Substitutions in a nanobody directed at ribosomal protein uL29

The starting design is a 126-residue nanobody modelled against a largely helical surface of the large ribosomal subunit protein uL29 from Candidatus Komeilibacteria.

Target sequence: MKMREIKELTAKQISEKLSELRAQIRDMRFKIASQQTKNVRELRTVRKNIARMLTVQNTKHEEQEVKK

Starting nanobody, numbered sequentially along the chain: EVQLVESGGGLVQPGGSLRLSCAASGRTISRYQMAWFRQAPGQEREFVAGITPLFGDTLYADSVRGRFTNSRDNSKNTLYLQMNSLRAEDTAVYYCAASKSWRIYELRDPDSYDYWGQGTLVTVSS

The two are predicted to dock like this:
Amino acid sequence: MKMREIKELTAKQISEKLSELRAQIRDMRFKIASQQTKNVRELRTVRKNIARMLTVQNTKHEEQEVKK
Amino acid sequence: EVQLVESGGGLVQPGGSLRLSCAASGRTISRYQMAWFRQAPGQEREFVAGITPLFGDTLYADSVRGRFTNSRDNSKNTLYLQMNSLRAEDTAVYYCAASKSWRIYELRDPDSYDYWGQGTLVTVSS
């Protein structure tokens, strides 16, 4: 994944997507615990994407602070 | 709205390779969750491979893991499926699908996708 594509997202879009990903973690934990799904790979992928999105968010915050 | 057009299907012998393309227009695909599904006659659509938006994490059905590679070229706005070591069981119409939703846990569910291509036929036969 190229950082230029990630930089095109606004801080609002990043925040919205983080909220969506966190909701997915909650929903998947219930489904796995109730044996409604066995998609453990998807859970790992969601966790990884949250971590990456937090890094993007921090990078944008730091860039805004430098410009001020 | 995104429009999807698959190509690259054809007739190959067992053990052969094909590369499918899913060309997108209207919107940049990097912000979409995308997947390949396939459907053999008389059967339900089956998940083949998926790719997450932005970071491009790929997930595969167990039946194709290690043989198929799903990849995205954002500069060409195209999703690719490289299919190696093809078997008769891989014979199907292959569909490209896209969704604006980033619901990764629904990546395997065909009902989670809003946009579909017309399909491209892959036949694996001796």

In CDR2, Phe55 lies among target Met1, Ile6, Asn49, Arg52 and Met53, while Asp57 pairs with target Lys48 and Arg52. CDR3 makes backbone hydrogen bonds to target Gln24 and a salt bridge to target Glu42, and CDR1 sits near the target's N-terminus. All structures and binding changes described here are computational predictions, and none is confirmed by measurement. Each design is made from the best so far, called the incumbent.

Asp57Phe with Leu59Arg, applied to the starting design, yields a predicted looser binder. Besides its two salt bridges, Asp57 hydrogen-bonds to target Asn49, while Leu59 rests on target Arg41 and Glu42. The variant cannot be placed reliably, but losing the acid and adding a cation plausibly both disagree with this basic patch.

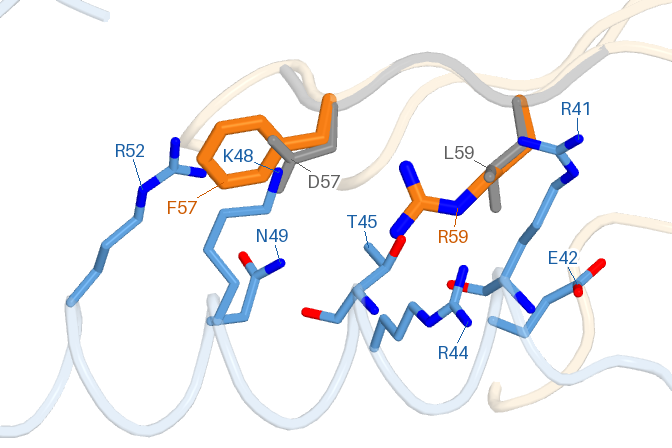
Asp57Phe and Leu59Arg, overlaid on the earlier pose near target Arg41, Lys48 and Arg52, with old side chains gray, new ones orange and target residues blue. Here and below, any dashes link polar atoms that lie close in one sampled model; the text goes by what most predictions agree on, which may be fewer bonds.

With Arg108Tyr, predicted binding suffers. Arg108 forms the salt bridge to target Glu42, which a neutral tyrosine cannot reproduce, although the ring's actual placement is uncertain.

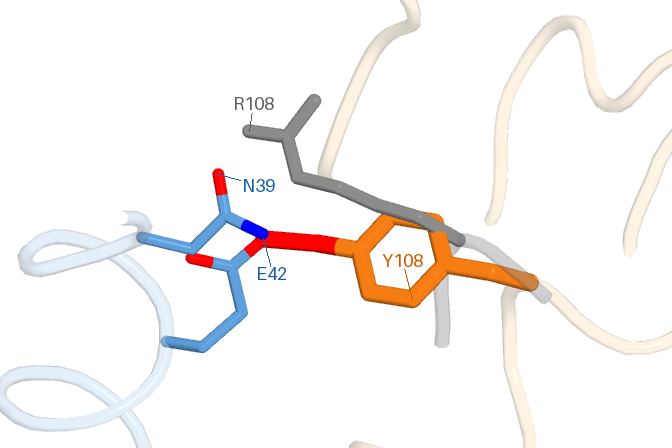
Arg108Tyr beside target Asn39 and Glu42.

Modelling of Phe55Thr with Arg103Thr places the design below the incumbent, without a dependable pose. Threonine probably fills little of the ring's space between target Ile6 and Met53. Arg103 only grazes target Gln24, but its replacement may also contribute.

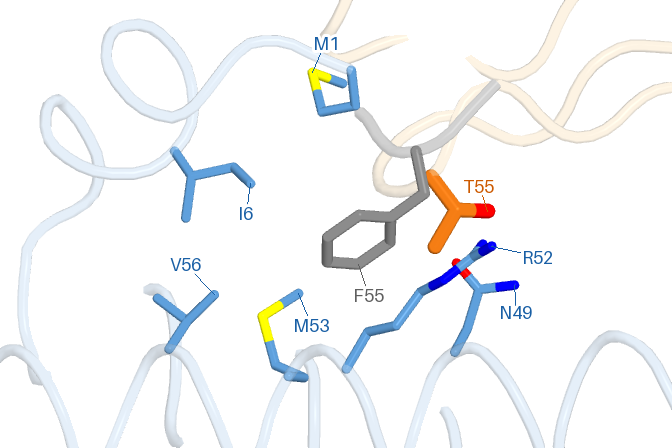
Phe55Thr, overlaid on the earlier pose near target Ile6, Arg52 and Met53.

Given Ser30Val and Tyr105Asn, affinity is expected to increase, and this design becomes the incumbent. Val30 lies against target Glu5, which serine scarcely reaches. Asn105 gives up the tyrosine's contacts with target Asp27 and Lys31, keeps those with Gln24 and Met28, and adds a backbone hydrogen bond to Gln24. Better CDR1 packing or a closer CDR3 backbone could be responsible, despite some lost packing at binder Leu54 and Ile104.

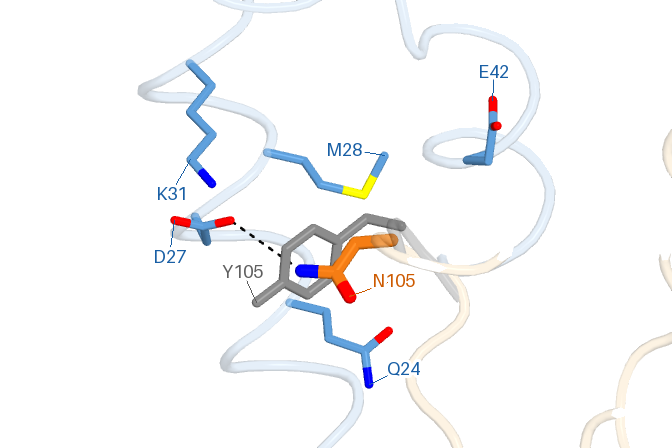
Tyr105Asn beside target Gln24, Asp27, Met28 and Lys31.

Asp57Thr with Ile104Leu yields a much looser binder in the prediction, with no trustworthy placement. Threonine cannot keep the salt bridges to target Lys48 and Arg52. Leucine moves the branch point of a side chain fitted against target Thr45, Val46 and Asn49, so shape may matter alongside charge.

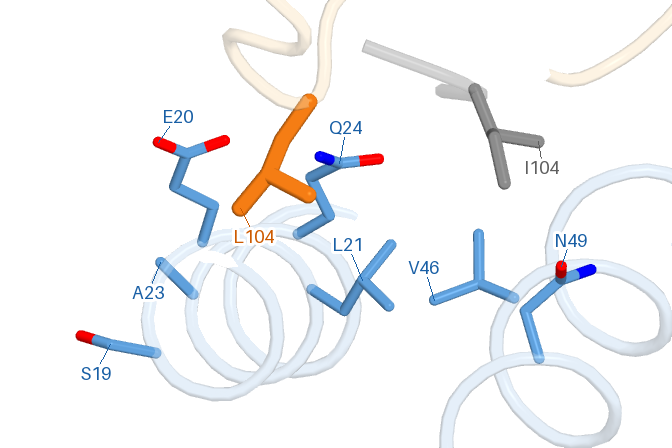
Ile104Leu, overlaid on the earlier pose near target Gln24, Val46 and Asn49.

With Asn105Ile, predicted binding is essentially unaffected, and the incumbent stays. Isoleucine preserves the backbone hydrogen bond to target Gln24 and extends its packing to target Asp27, which also gains a salt bridge from binder Arg103. The added contacts bring no evident advantage.

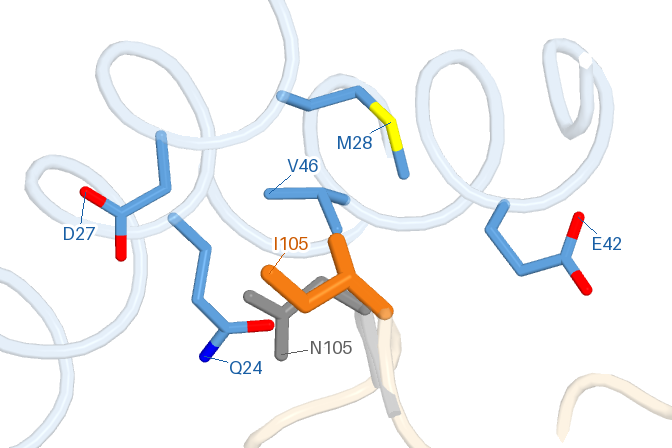
Asn105Ile beside target Gln24, Asp27 and Met28.

Computation places Val30Ile with Phe55Leu far below the incumbent and leaves its pose unresolved. Val30 contacts target Glu5, and Phe55 contacts target Met1, Ile6, Arg52 and Met53. Both substitutions remain hydrophobic, suggesting that size or shape matters at one position at least.

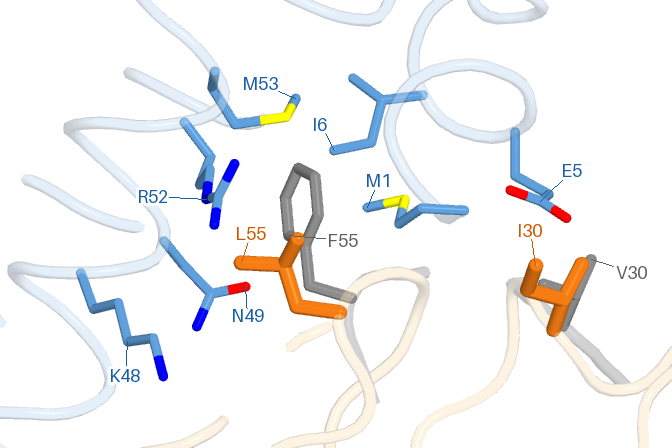
Val30Ile and Phe55Leu near target Glu5, Ile6 and Met53.

In the event of Phe55Asn with Asn105Arg, affinity is expected to fall sharply. The new contacts are uncertain. A small amide is probably a poor replacement for the ring against target Ile6 and Met53, and arginine may be difficult to accommodate beside target Gln24 and Met28.

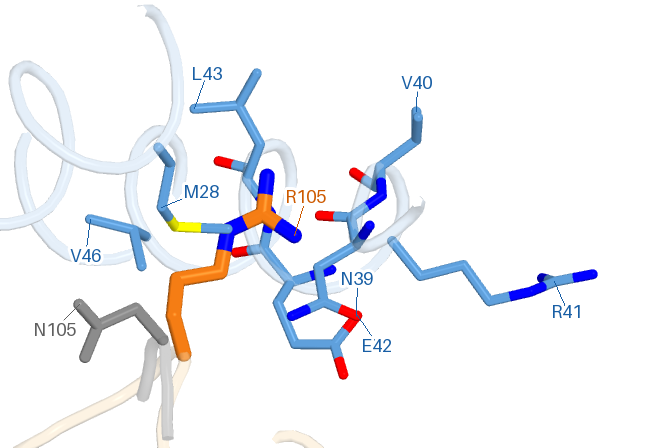
Asn105Arg, overlaid on the earlier pose near target Met28 and Glu42.

Pro53Glu yields a predicted tighter binder and is carried forward. Proline merely brushes target Asn49, whereas glutamate lies against target Met1 and hydrogen-bonds to it, including backbone to backbone. Proline lacks an amide hydrogen and restricts the loop, so the benefit may come from freeing the backbone as much as from adding an acid. Nearby, binder Arg31 leaves target Leu9 to pair with target Glu5, and binder Val30 moves to target Lys2.

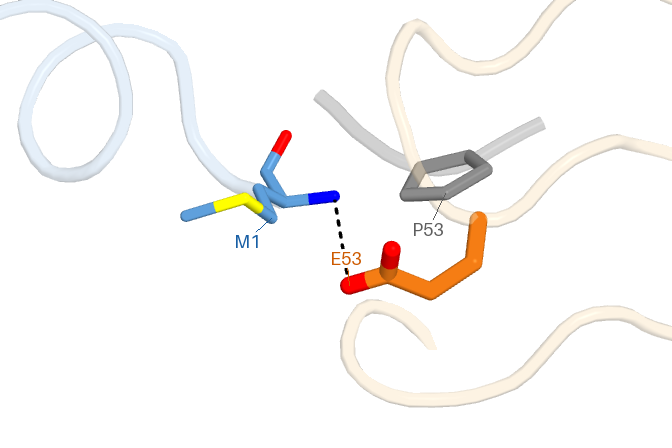
Pro53Glu beside target Met1.

With Ile104Val and Asn105Phe, predicted binding suffers greatly, and no convincing pose emerges. Valine shortens the side chain resting on target Glu42, Thr45 and Val46. Phenylalanine adds bulk and cannot supply the hydrogen bond that Asn105 now makes to target Asp27. Either could account for the loss.

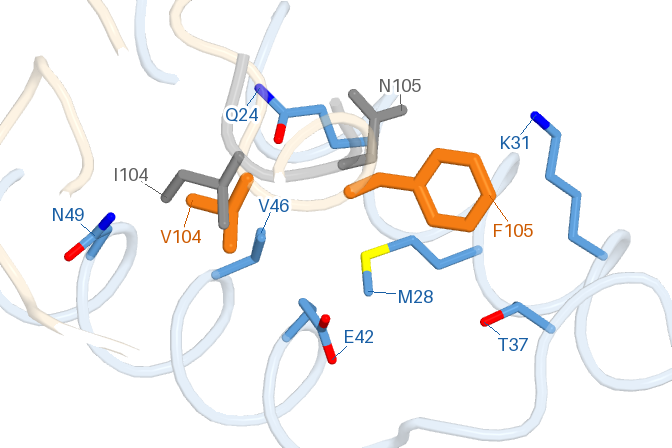
Ile104Val and Asn105Phe near target Gln24, Met28 and Val46.

Modelling of Leu59Phe with Arg103Thr places it below the incumbent. Phe59 covers the same target residues as leucine, namely Arg41, Glu42 and Thr45. Thr103 loses the arginine's salt bridge to target Glu20 and most of its contact with Gln24. That loss is a plausible cause, although the backbone pairing of binder Glu53 with target Met1 also disappears.

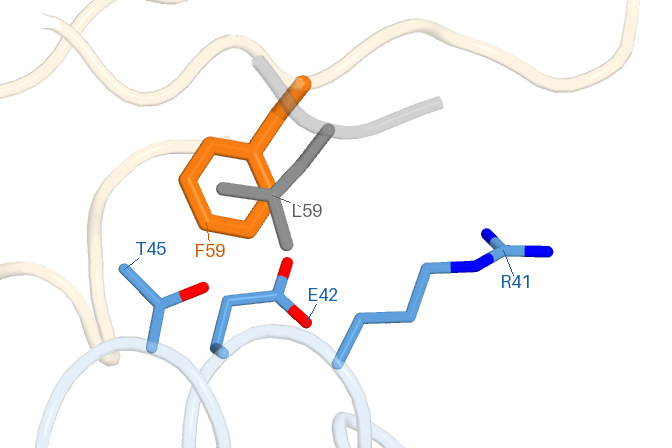
Leu59Phe beside target Arg41, Glu42 and Thr45.

Given Phe55Leu and Arg108Lys, affinity is expected to decrease steeply, and the complex is poorly defined. Lysine keeps the charge facing target Glu42 but lacks arginine's broad hydrogen-bonding group. Leucine again replaces the flat ring against target Arg52 and Met53, hinting at a need for an aromatic side chain without isolating it.

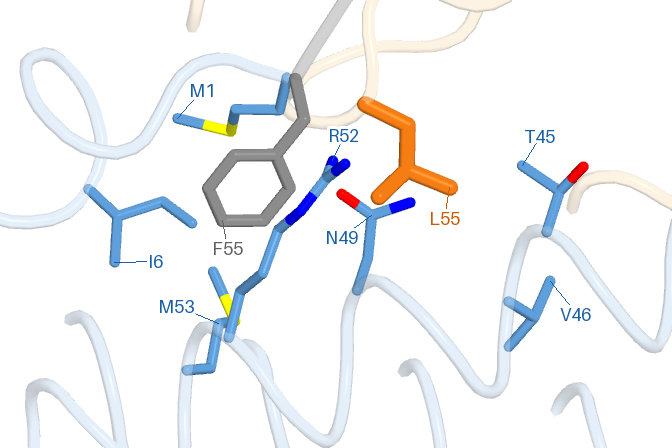
Phe55Leu among target Ile6, Asn49, Arg52 and Met53.

Glu53Arg with Arg103Tyr yields a far looser predicted binder, whose position is uncertain. Tyrosine cannot keep the salt bridge to target Glu20. Arginine reverses the charge of the residue contacting target Met1 and might be repelled by the target's amino terminus or Lys2.

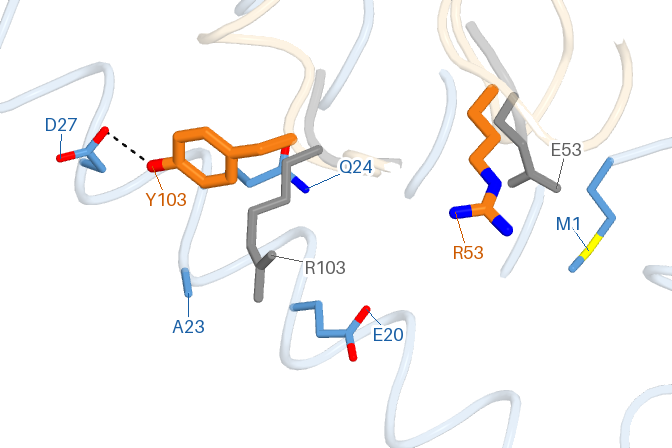
Glu53Arg and Arg103Tyr near target Met1, Glu20 and Gln24.

With Arg108Glu, predicted binding suffers severely. No reliable pose results, but the substitution would turn the salt bridge with target Glu42 into a meeting of two acids. Together with the tyrosine result, this argues for a positive charge here.

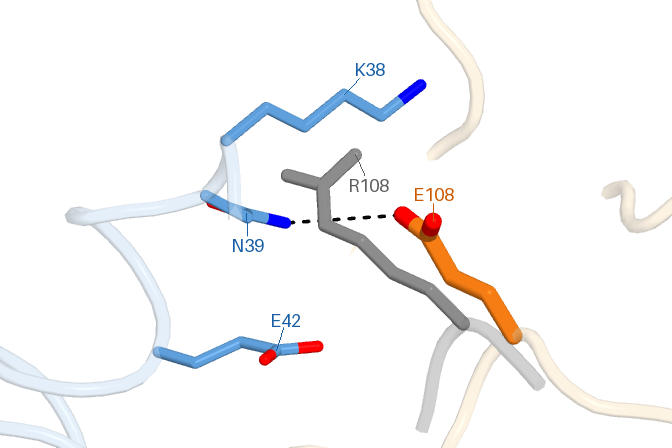
Arg108Glu beside target Lys38, Asn39 and Glu42.

Computation puts Leu54Arg with Ile104Val far below the incumbent, with no settled pose. Leu54 pairs its backbone with target Met1 and leans on target Lys17 and Leu21, where arginine would meet a like charge and a nonpolar surface. Valine may also weaken packing against target Val46.

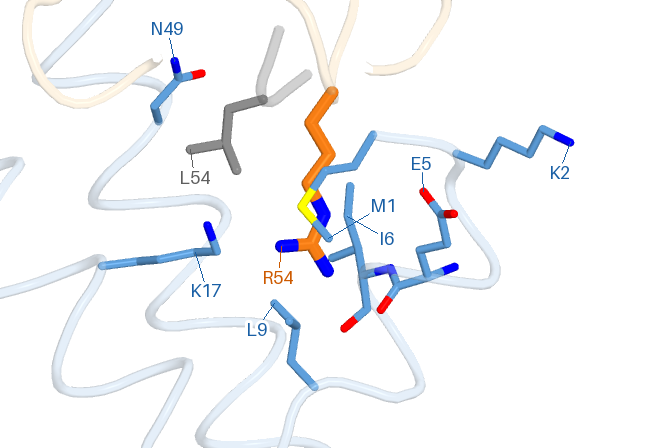
Leu54Arg, overlaid on the earlier pose near target Met1 and Lys17.

In the event of Arg31His with Asn105Ile, affinity is expected to increase, and both substitutions enter the incumbent. His31 replaces the salt bridge to target Glu5 with a hydrogen bond. Ile105 trades a hydrogen bond to target Asp27 for packing, and binder Arg103 again gains a salt bridge to that acid. Because Asn105Ile alone is neutral in an earlier background, the gain may reflect His31 or the combined setting.

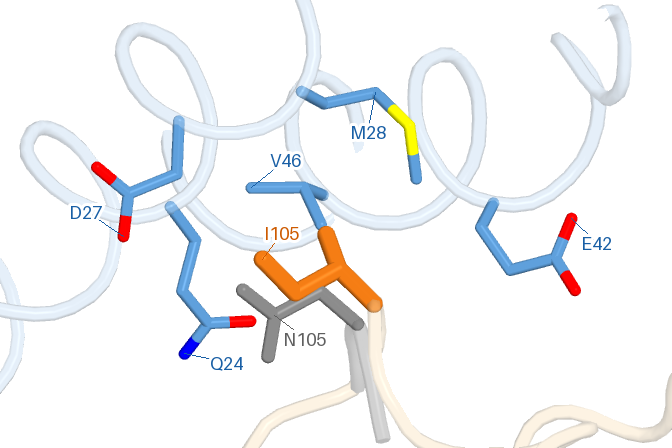
Asn105Ile near target Gln24, Asp27 and Met28.

Val30Glu, applied to this incumbent, yields a predicted much looser binder. Valine nestles against target Met1 and Lys2 and pairs its backbone with Met1. Glutamate loses these contacts and sits near target Glu5, which also loses its hydrogen bond from binder His31. Repulsion between the acids is a likely explanation.

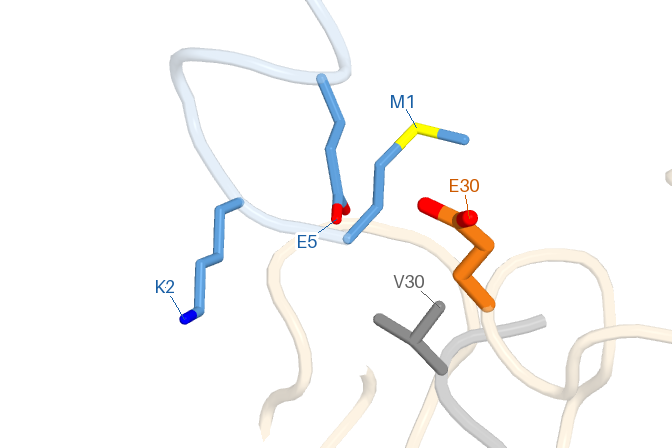
Val30Glu beside target Met1, Lys2 and Glu5.

With Leu59Glu and Ile104Asn, predicted binding suffers heavily, and the variant has no credible placement. Both original side chains rest on the target helix carrying Glu42 and Thr45. Polar replacements probably forfeit that packing, and Glu59 would also bring an acid close to target Glu42.

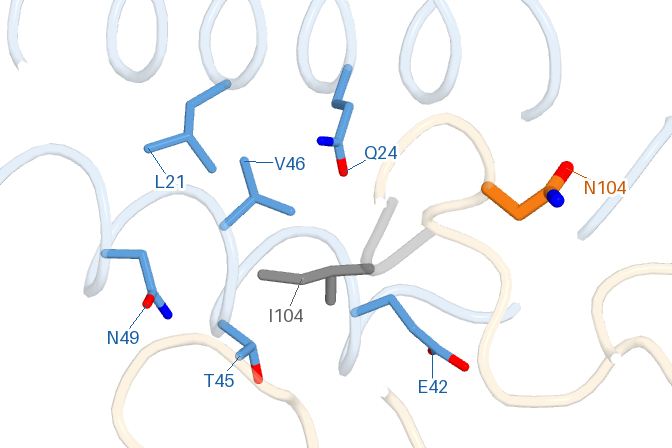
Ile104Asn, overlaid on the earlier pose near target Gln24, Thr45 and Val46.

Modelling of Thr52Asn with Glu53Val places it far below the incumbent. Binder position 52 remains peripheral, but Val53 makes no lasting contact and the nanobody shifts. The backbone bonds from binder positions 30 and 53 to target Met1 are lost, and new contacts elsewhere apparently do not compensate. Either substitution may alter the loop's shape.

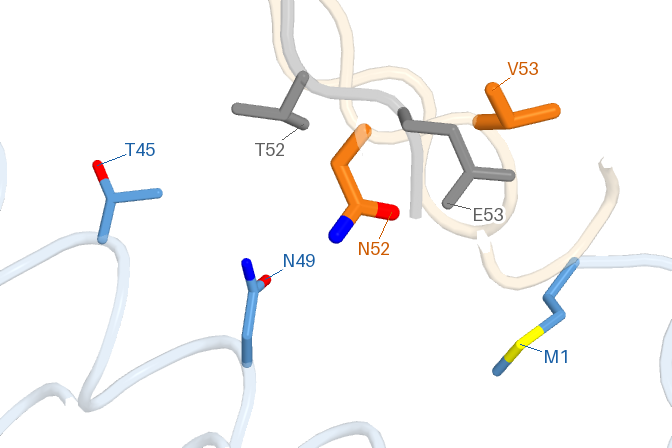
Thr52Asn and Glu53Val near target Met1, Thr45 and Asn49.

The best design overall carries Ser30Val, Arg31His, Pro53Glu and Tyr105Ile. It is predicted to bind far better than the starting design, with moderate confidence in the modelled interface.

Final sequence: EVQLVESGGGLVQPGGSLRLSCAASGRTIVHYQMAWFRQAPGQEREFVAGITELFGDTLYADSVRGRFTNSRDNSKNTLYLQMNSLRAEDTAVYYCAASKSWRIIELRDPDSYDYWGQGTLVTVSS

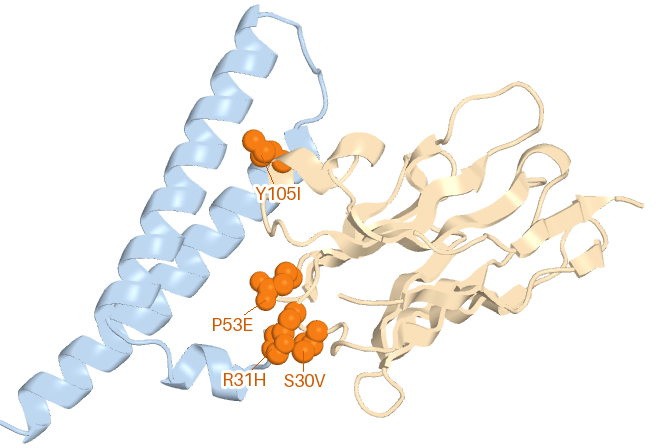
The final complex, with the target pale blue, the binder pale orange and side chains that differ from the start as orange spheres.

The predictions favor a binder that holds target Met1 through backbone hydrogen bonds from positions 30, 53 and 54, here valine, glutamate and leucine, with His31 facing target Glu5. They favor nonpolar packing from an aromatic Phe55 against target Ile6 and Met53, and from Leu59 and Ile104 around target Thr45. Binder positions 104 and 105 bond through their backbones to target Gln24, and position 105 accepts isoleucine or asparagine. Complementary charges complete the interface, with binder Asp57 facing target Lys48 and Arg52, binder Arg103 facing target Glu20 and Asp27, and binder Arg108 facing target Glu42.

Single substitutions argue against proline at binder position 53, glutamate at 30, and tyrosine or glutamate at 108. On the less direct evidence of paired substitutions, the predictions also disfavor removing the charge of binder Asp57 or Arg103, placing a charge at 54 or 59, and replacing Phe55 or Ile104, even with a similar hydrophobic residue.